Mutations in a minibinder designed against a MoaD/ThiS family protein

Target, a MoaD/ThiS family protein from a Syntrophomonadaceae bacterium: MICMVKFKVRLYGLIPDEFMIKELTLPEPFNLERLEKEIIKRFGDRIHTDYISDQGLLNHQLVRVGDPSGKRLDYGYDISEIEEIWFIVPITGG

Starting binder, 92 residues: DLLRLLRELKELIERLAKKSGDKDVAFVAWALQEYIEHYEKHHSSSKAFKKGIKRLLREIKKVLTKLAEKDPDNKDEIKDIIDFVKEILKAL

The predicted pose of the binder on its target:
Amino acid sequence: MICMVKFKVRLYGLIPDEFMIKELTLPEPFNLERLEKEIIKRFGDRIHTDYISDQGLLNHQLVRVGDPSGKRLDYGYDISEIEEIWFIVPITGG
Amino acid sequence: DLLRLLRELKELIERLAKKSGDKDVAFVAWALQEYIEHYEKHHSSSKAFKKGIKRLLREIKKVLTKLAEKDPDNKDEIKDIIDFVKEILKAL
Repeated sequence: MICMVKFKVRLYGLIPDEFMIKELTLPEPFNLERLEKEIIKRFGDRIHTDYISDQGLLNHQLVRVGDPSGKRLDYGYDISEIEEIWFIVPITGG
Repeated sequence: DLLRLLRELKELIERLAKKSGDKDVAFVAWALQEYIEHYEKHHSSSKAFKKGIKRLLREIKKVLTKLAEKDPDNKDEIKDIIDFVKEILKAL
């Protein structure tokens, strides 16, 4: 019996030509690392390889990750209580 | 000066996001702030950056147009902001 929780994400610049709002479903643990792996699994063929790190996560030097509070998030963050998670690449909107 | 115009736009749409509670507006305001910070750090506007800011500005217009349909009390303010976005786009 696996607990699955839905997370709303908003994306700009990570996937070319799109502002996207998606709901992704995650099993435990509910952290940013797991969410980023799911994003890469689902959309990775459309994400520029420069935005993916050596460890198969999003490269936070290029990809900005935040939430509606305006705080920047990092890989180990427990996201179970966050309403939405926002991803942008400000050097390309493409 | 593009940077000053983008900062003014960000403030306008942030206030609108707070008044309306509209999360689409809040997201594009946050994205605009991140673009502004990138420009401030690098002191340059590449072709990729200009392309990205043009698309963001077009999305801001789209989001504001939708909001104006839902929020007639602020329609004139929203229309003024849309006109401002159009003028920035012409300058790019």

The site spans target strands bearing Arg10, Tyr12, Arg64, Trp86 and Ile88, and loops bearing Asp17, Phe19, Arg72, Glu83 and Pro90. The binder meets this mix of greasy and charged side chains with its second and third helices. Nothing here was measured: all structures and effects on binding are model predictions. Each design is compared with the parent sequence, meaning the best one up to that point.

Design 1 pairs Lys23→Asn with Tyr35→Ile, which leaves predicted affinity about as it is. On binder helix 2, Asn23 trades a salt bridge with target Glu83 for a hydrogen bond and packing with target Glu84. Ile35 still rests on target Pro90, but lacks the tyrosine's contact with target Tyr12 and its hydrogen bond to the Thr92 backbone. The mutations may each be harmless or may offset one another, and neither is kept.

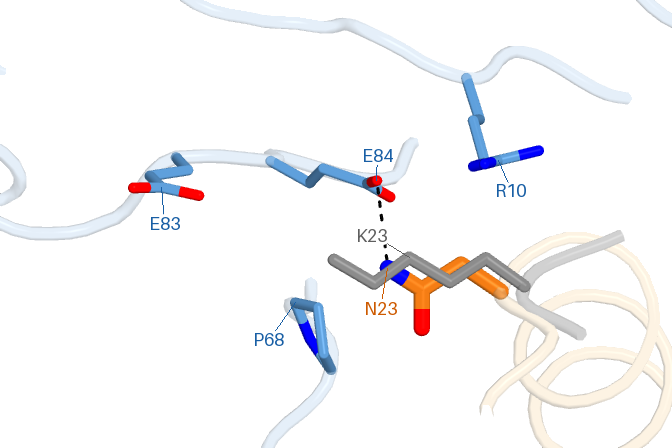
Lys23→Asn near target Glu83 and Glu84, with the old side chain gray, the new one orange and target residues blue. Only one of the repeated predictions is pictured each time, with dashes for its possible hydrogen bonds; only those that persist from model to model count as bonds in the text.

With Trp30→Tyr, in design 2, the modelled complex seems just as tightly bound. The binder's tryptophan, on helix 2, lies across target Arg64, Val65, Gly66, Trp86 and Ile88. Tyrosine gives up Arg64 and Val65 but covers the rest and hydrogen bonds to the Gly66 backbone, so a smaller aromatic ring apparently suffices. The parent sequence stays.

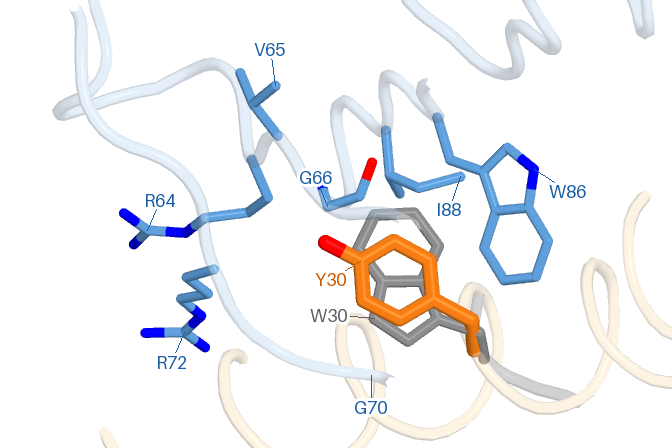
Trp30→Tyr beside target Gly66, Trp86 and Ile88.

If Trp30→Ala is made, as in design 3, binding is predicted to be compromised. The model can no longer place the binder reliably, so there are no new contacts to describe. A methyl group presumably cannot cover the target surface that either ring does. Trp30 is retained.

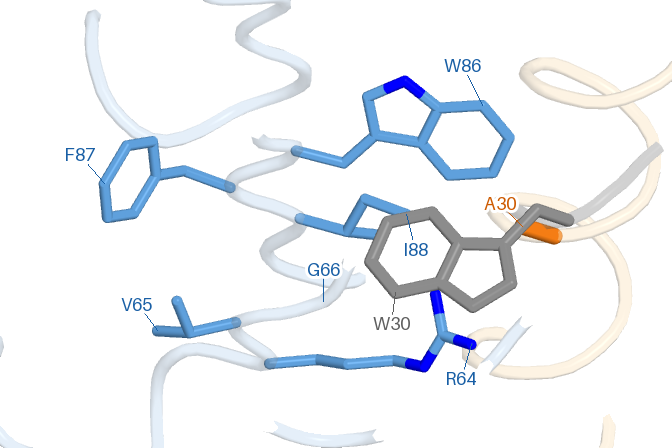
Trp30→Ala with target Arg64, Gly66, Trp86 and Ile88.

Should Trp30→Ser and Glu37→Tyr be made together, as in design 4, recognition of the target is expected to deteriorate. The binder's placement is again uncertain. The pair removes both the large ring and the helix 2 carboxylate that bridges to target Arg64 and Arg72. Given the alanine result, losing the ring could be enough, but the effects are not separated. Both mutations are dropped.

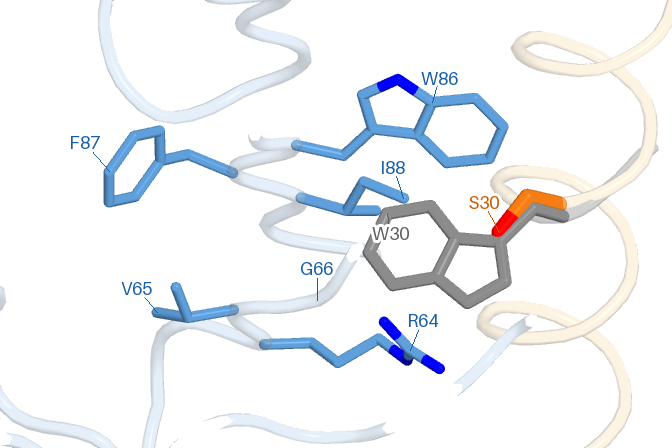
Trp30→Ser with target Val65, Trp86 and Ile88.

In comparison to the parent sequence, design 5, carrying Lys23→Arg, shows a gain in predicted affinity. The binder's salt bridge moves from target Glu83 to Glu84, and the arginine also packs against Glu84 and Pro68. Its longer reach and added packing may account for the gain. On helix 3, binder Arg55 shifts from target Asp17 to Phe19. This becomes the parent sequence.

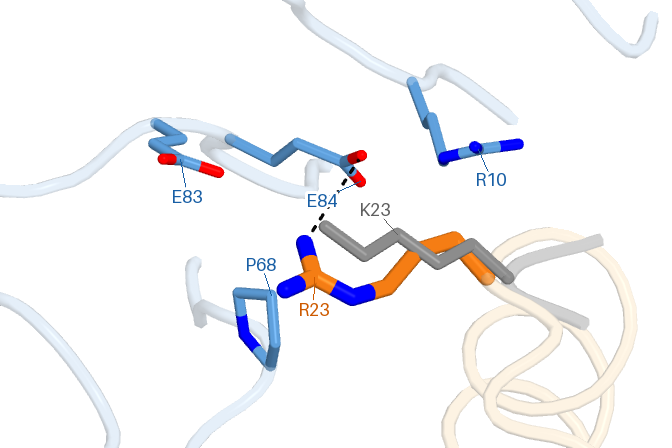
Lys23→Arg near target Pro68, Glu83 and Glu84.

In design 6, Lys51→Arg with Leu67→Phe appears neutral for modelled binding. Both sit on binder helix 3. Position 51 loses a salt bridge with target Asp17, while position 67 makes no lasting contact with either side chain. Binder Arg23 picks up a bridge to target Glu83, which may compensate. Neither mutation is carried forward.

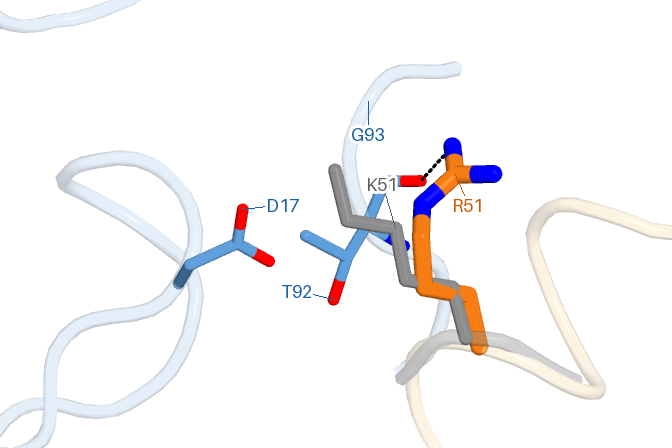
Lys51→Arg with target Asp17, Thr92 and Gly93.

Design 7 introduces Tyr35→His, which improves predicted affinity. The smaller ring still packs on target Tyr12 and Pro90, although the parent's hydrogen bonds to Thr92 and the Pro90 backbone disappear. Binder Val28 now reaches target Phe19, Leu56 settles on target Tyr12, and His38 hydrogen bonds to target Arg64, while binder Gly52 and Arg55 lose contacts. Histidine may let the helices seat better, outweighing the lost bonds. It is kept.

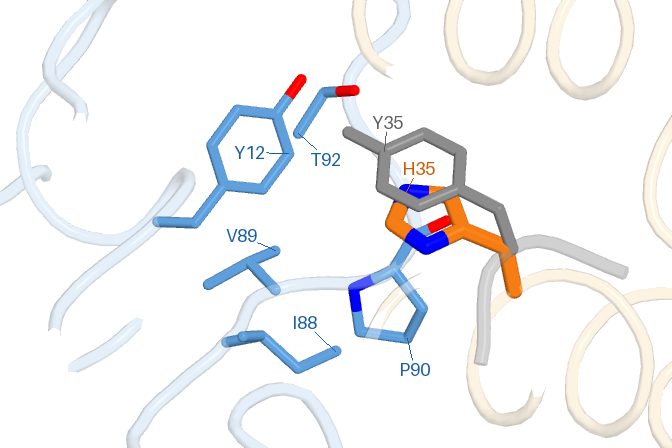
Tyr35→His beside target Tyr12 and Pro90.

With His38→Leu and Leu56→Glu, in design 8, the computed complex seems more loosely bound. Leu38, on binder helix 2, preserves packing on target Pro90 and Ile91 but cannot hydrogen bond to Arg64. Glu56, on helix 3, only grazes target Tyr12, where leucine packed closely. Binder Arg55 moves onto Tyr12, and binder Phe27, Val28 and His35 each give up some packing. A carboxylate probably suits this aromatic patch poorly, though neither mutation is tested alone. Both are discarded.

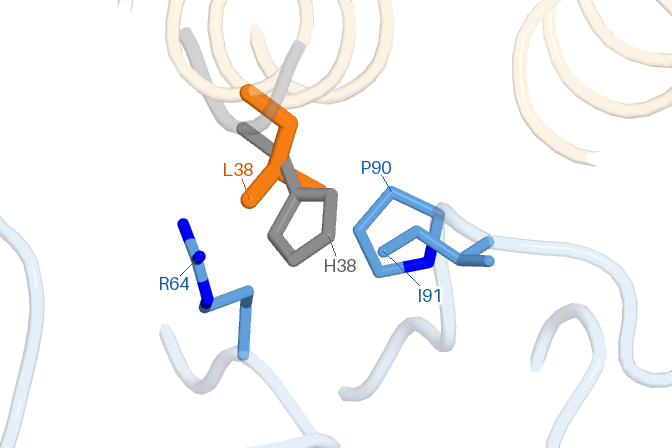
His38→Leu near target Arg64, Pro90 and Ile91.

If Phe27→Val, Glu37→Ile and Val63→Leu are combined, as in design 9, binding is predicted to be severely compromised. No dependable arrangement of the complex emerges. In the parent sequence, Phe27 on helix 2 nestles among target Arg10, Leu11, Tyr12, Phe19, Trp86 and Ile88, a space that valine is unlikely to fill. However, the design also removes Glu37's bridge to target Arg72 and enlarges a helix 3 residue touching target Phe19, so the cause may be shared. None is kept.

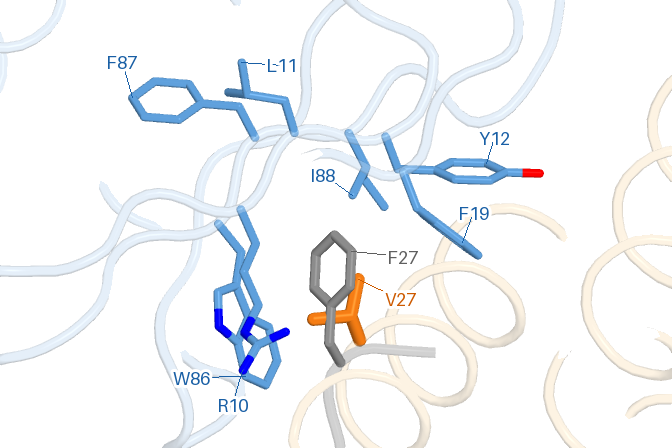
Phe27→Val amid target Arg10, Tyr12, Phe19, Trp86 and Ile88.

Should Glu37→Asn, Lys51→Arg and Leu56→Trp be made, as in design 10, recognition is expected to deteriorate sharply. Neutral Asn37 loses the bridge to target Arg72, and Arg51 leaves the target's C-terminal tail, which lysine only brushed. Trp56 still touches target Tyr12 but without the backbone hydrogen bond, and binder Phe27, Val28 and His35 again lose packing. Since Arg51 was tolerated in design 6, the lost charge and the bulky indole are the likelier causes. The parent sequence stands.

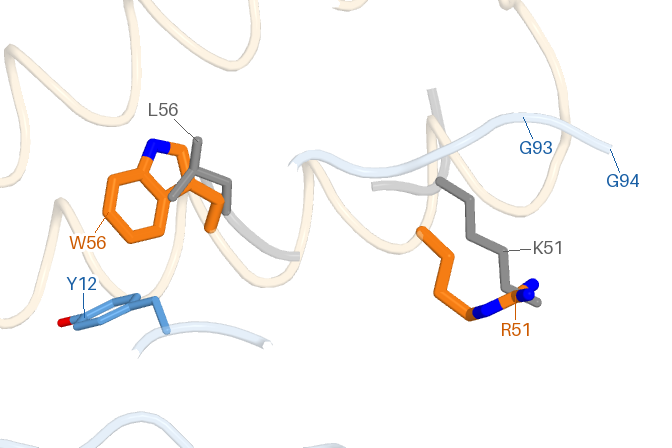
Lys51→Arg and Leu56→Trp with target Tyr12, Gly93 and Gly94.

Relative to the parent sequence, design 11, carrying Glu34→Gln and Ala48→Ile, shows a gain in computed affinity. Gln34, on helix 2, keeps its packing on target Arg64 and Ile88, and replaces salt bridges to Arg64 and Arg72 with hydrogen bonds to Arg64. Binder Glu37 now bridges to that arginine, while His38 releases it. Binder Trp30 gains contact with target Arg72 and a hydrogen bond to the Gly70 backbone. Ile48, on helix 3, lightly touches target Ile91 and Thr92. The rearranged polar network may help, but the contributions are unresolved. Both mutations are adopted.

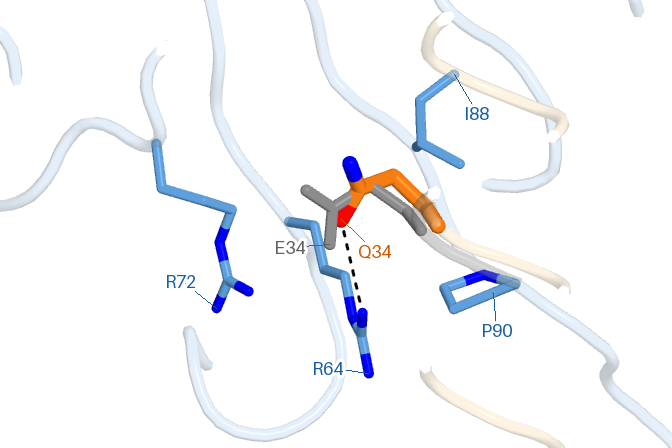
Glu34→Gln near target Arg64, Arg72 and Ile88.

In design 12, Ser44→Val with Glu59→Gly appears to boost predicted binding. Position 44, in a binder loop, stays clear of the target. Gly59, on helix 3, hardly touches target Phe19, but binder Ala31, Leu56 and Ile60 now pack on that ring, while Trp30 lets go of target Arg72. Removing the glutamate may let Phe19 settle among nonpolar side chains, although an indirect effect of Val44 cannot be excluded. Both enter the parent sequence.

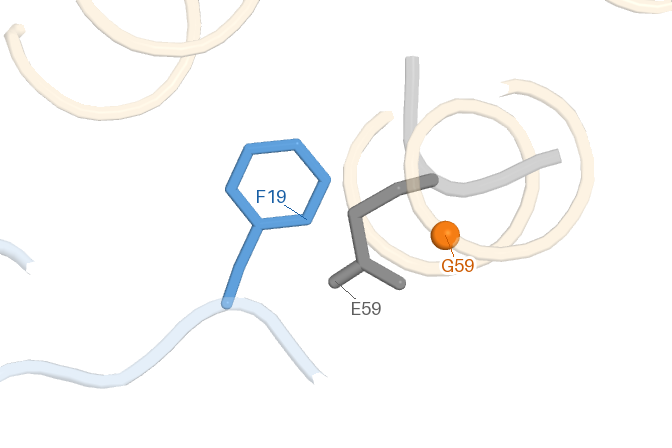
Glu59→Gly beside target Phe19.

Design 13 combines Phe27→Tyr, His35→Leu and Arg55→Tyr, which greatly weakens predicted affinity. Binder Tyr27 hydrogen bonds to the backbone of target Tyr12 and Phe87, but loses packing on Leu11 and Ile88. Leu35 leaves target Tyr12 and scarcely reaches Pro90. Tyr55 moves onto Tyr12, giving up a salt bridge with target Asp17 and a hydrogen bond to the Thr92 backbone. Binder Ala31 and Leu56 also lose target Phe19, and Trp30 loses its bond to Gly70. The new hydrogen bonds apparently do not make up for these losses, and all three mutations are dropped.

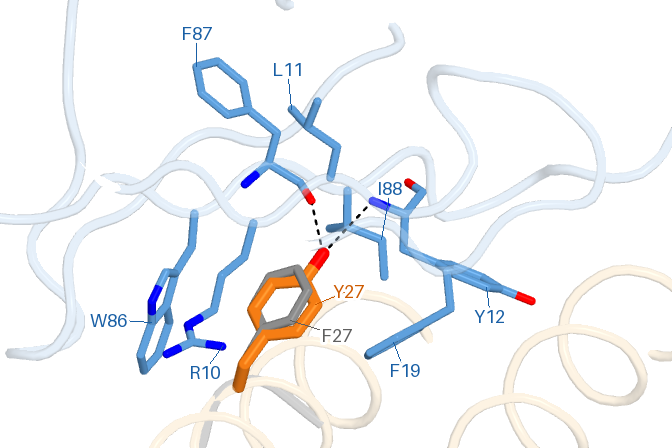
Phe27→Tyr amid target Leu11, Tyr12, Phe87 and Ile88.

With Val28→Ile, His38→Tyr and Lys47→Arg, in design 14, the modelled complex seems more tightly bound. On helix 2, Ile28 packs on target Phe19 and Tyr38 on target Pro90 and Ile91, as their predecessors did. Position 47, on helix 3, remains away from the target. The larger side chains may cover the same partners more fully, but the contacts do not explain the gain. All three are carried forward.

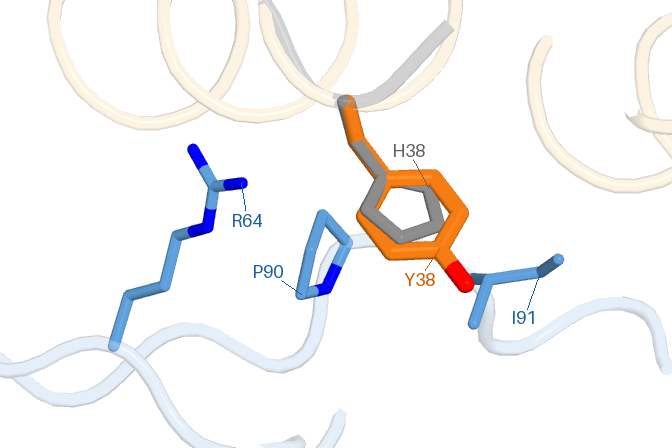
His38→Tyr near target Pro90 and Ile91.

If Trp30→Ala is made in this parent sequence, as in design 15, binding is predicted to be heavily compromised. Alanine touches only target Trp86, losing Arg64, Val65, Gly66, Gly70 and Ile88, along with the hydrogen bond to the Gly70 backbone. Binder Glu37 also loses its bridge to target Arg64. The gains made elsewhere evidently cannot replace the ring, and Trp30 stays.

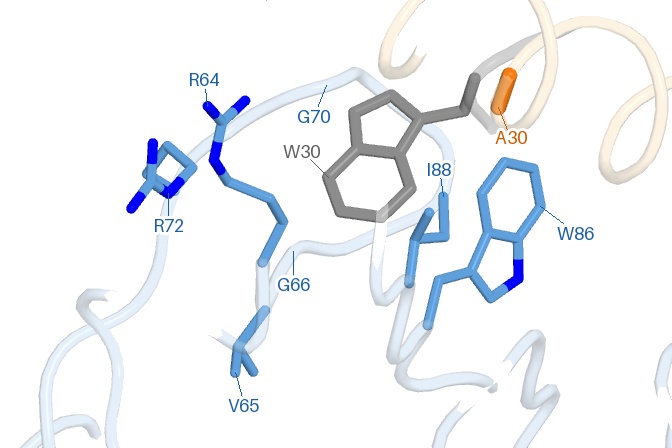
Trp30→Ala with target Arg64, Gly70, Trp86 and Ile88.

Should Arg23→Met and Lys51→Glu be made, as in design 16, recognition is expected to continue essentially unaltered. Binder Met23 gives up the bridges to target Glu83 and Glu84, keeps Pro68, and adds packing on target Arg10 and Trp86. Position 51 has no stable contact before or after. Packing by a long side chain may thus substitute for charge at position 23. Neither mutation is kept.

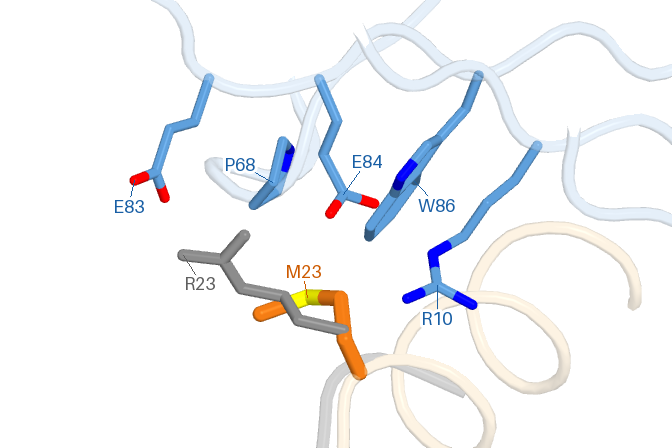
Arg23→Met near target Arg10, Pro68, Glu84 and Trp86.

The best sequence overall is design 14, which has a confidently modelled interface and is predicted to bind far better than the starting binder: DLLRLLRELKELIERLAKKSGDRDVAFIAWALQQHIEYYEKHHVSSRIFKKGIKRLLRGIKKVLTKLAEKDPDNKDEIKDIIDFVKEILKAL

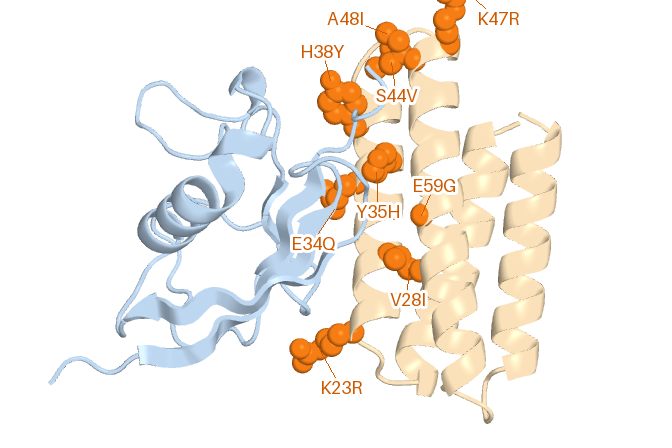
The final complex, with the target pale blue, the binder pale orange and side chains that differ from the start as orange spheres.

The predictions favor a binder that presents aromatic rings from helix 2 to the target strands around Trp86 and Ile88. The clearest need is at binder position 30, where tryptophan or tyrosine serves and alanine does not. Phenylalanine is the preferred neighbor at position 27, although its replacements were tried only in combination. Nonpolar binder residues at 28, 31, 56, 60 and 63 surround target Phe19, with glycine at 59 apparently leaving room. Binder His35 and Tyr38 cover the target surface from Tyr12 to Pro90 and Ile91.

Around this core, the favored design sets binder Gln34 and Glu37 against target Arg64, Asp24 against target Arg10, and Arg55 against target Asp17. Position 23 seems to want a long side chain that reaches target Pro68, with charge possibly optional. The predictions argue most firmly against a small residue at 30. More tentatively, they disfavor valine or tyrosine at 27, charge or extra bulk at 56, removing the acid at 37, and trading nonpolar packing for additional hydrogen bonds.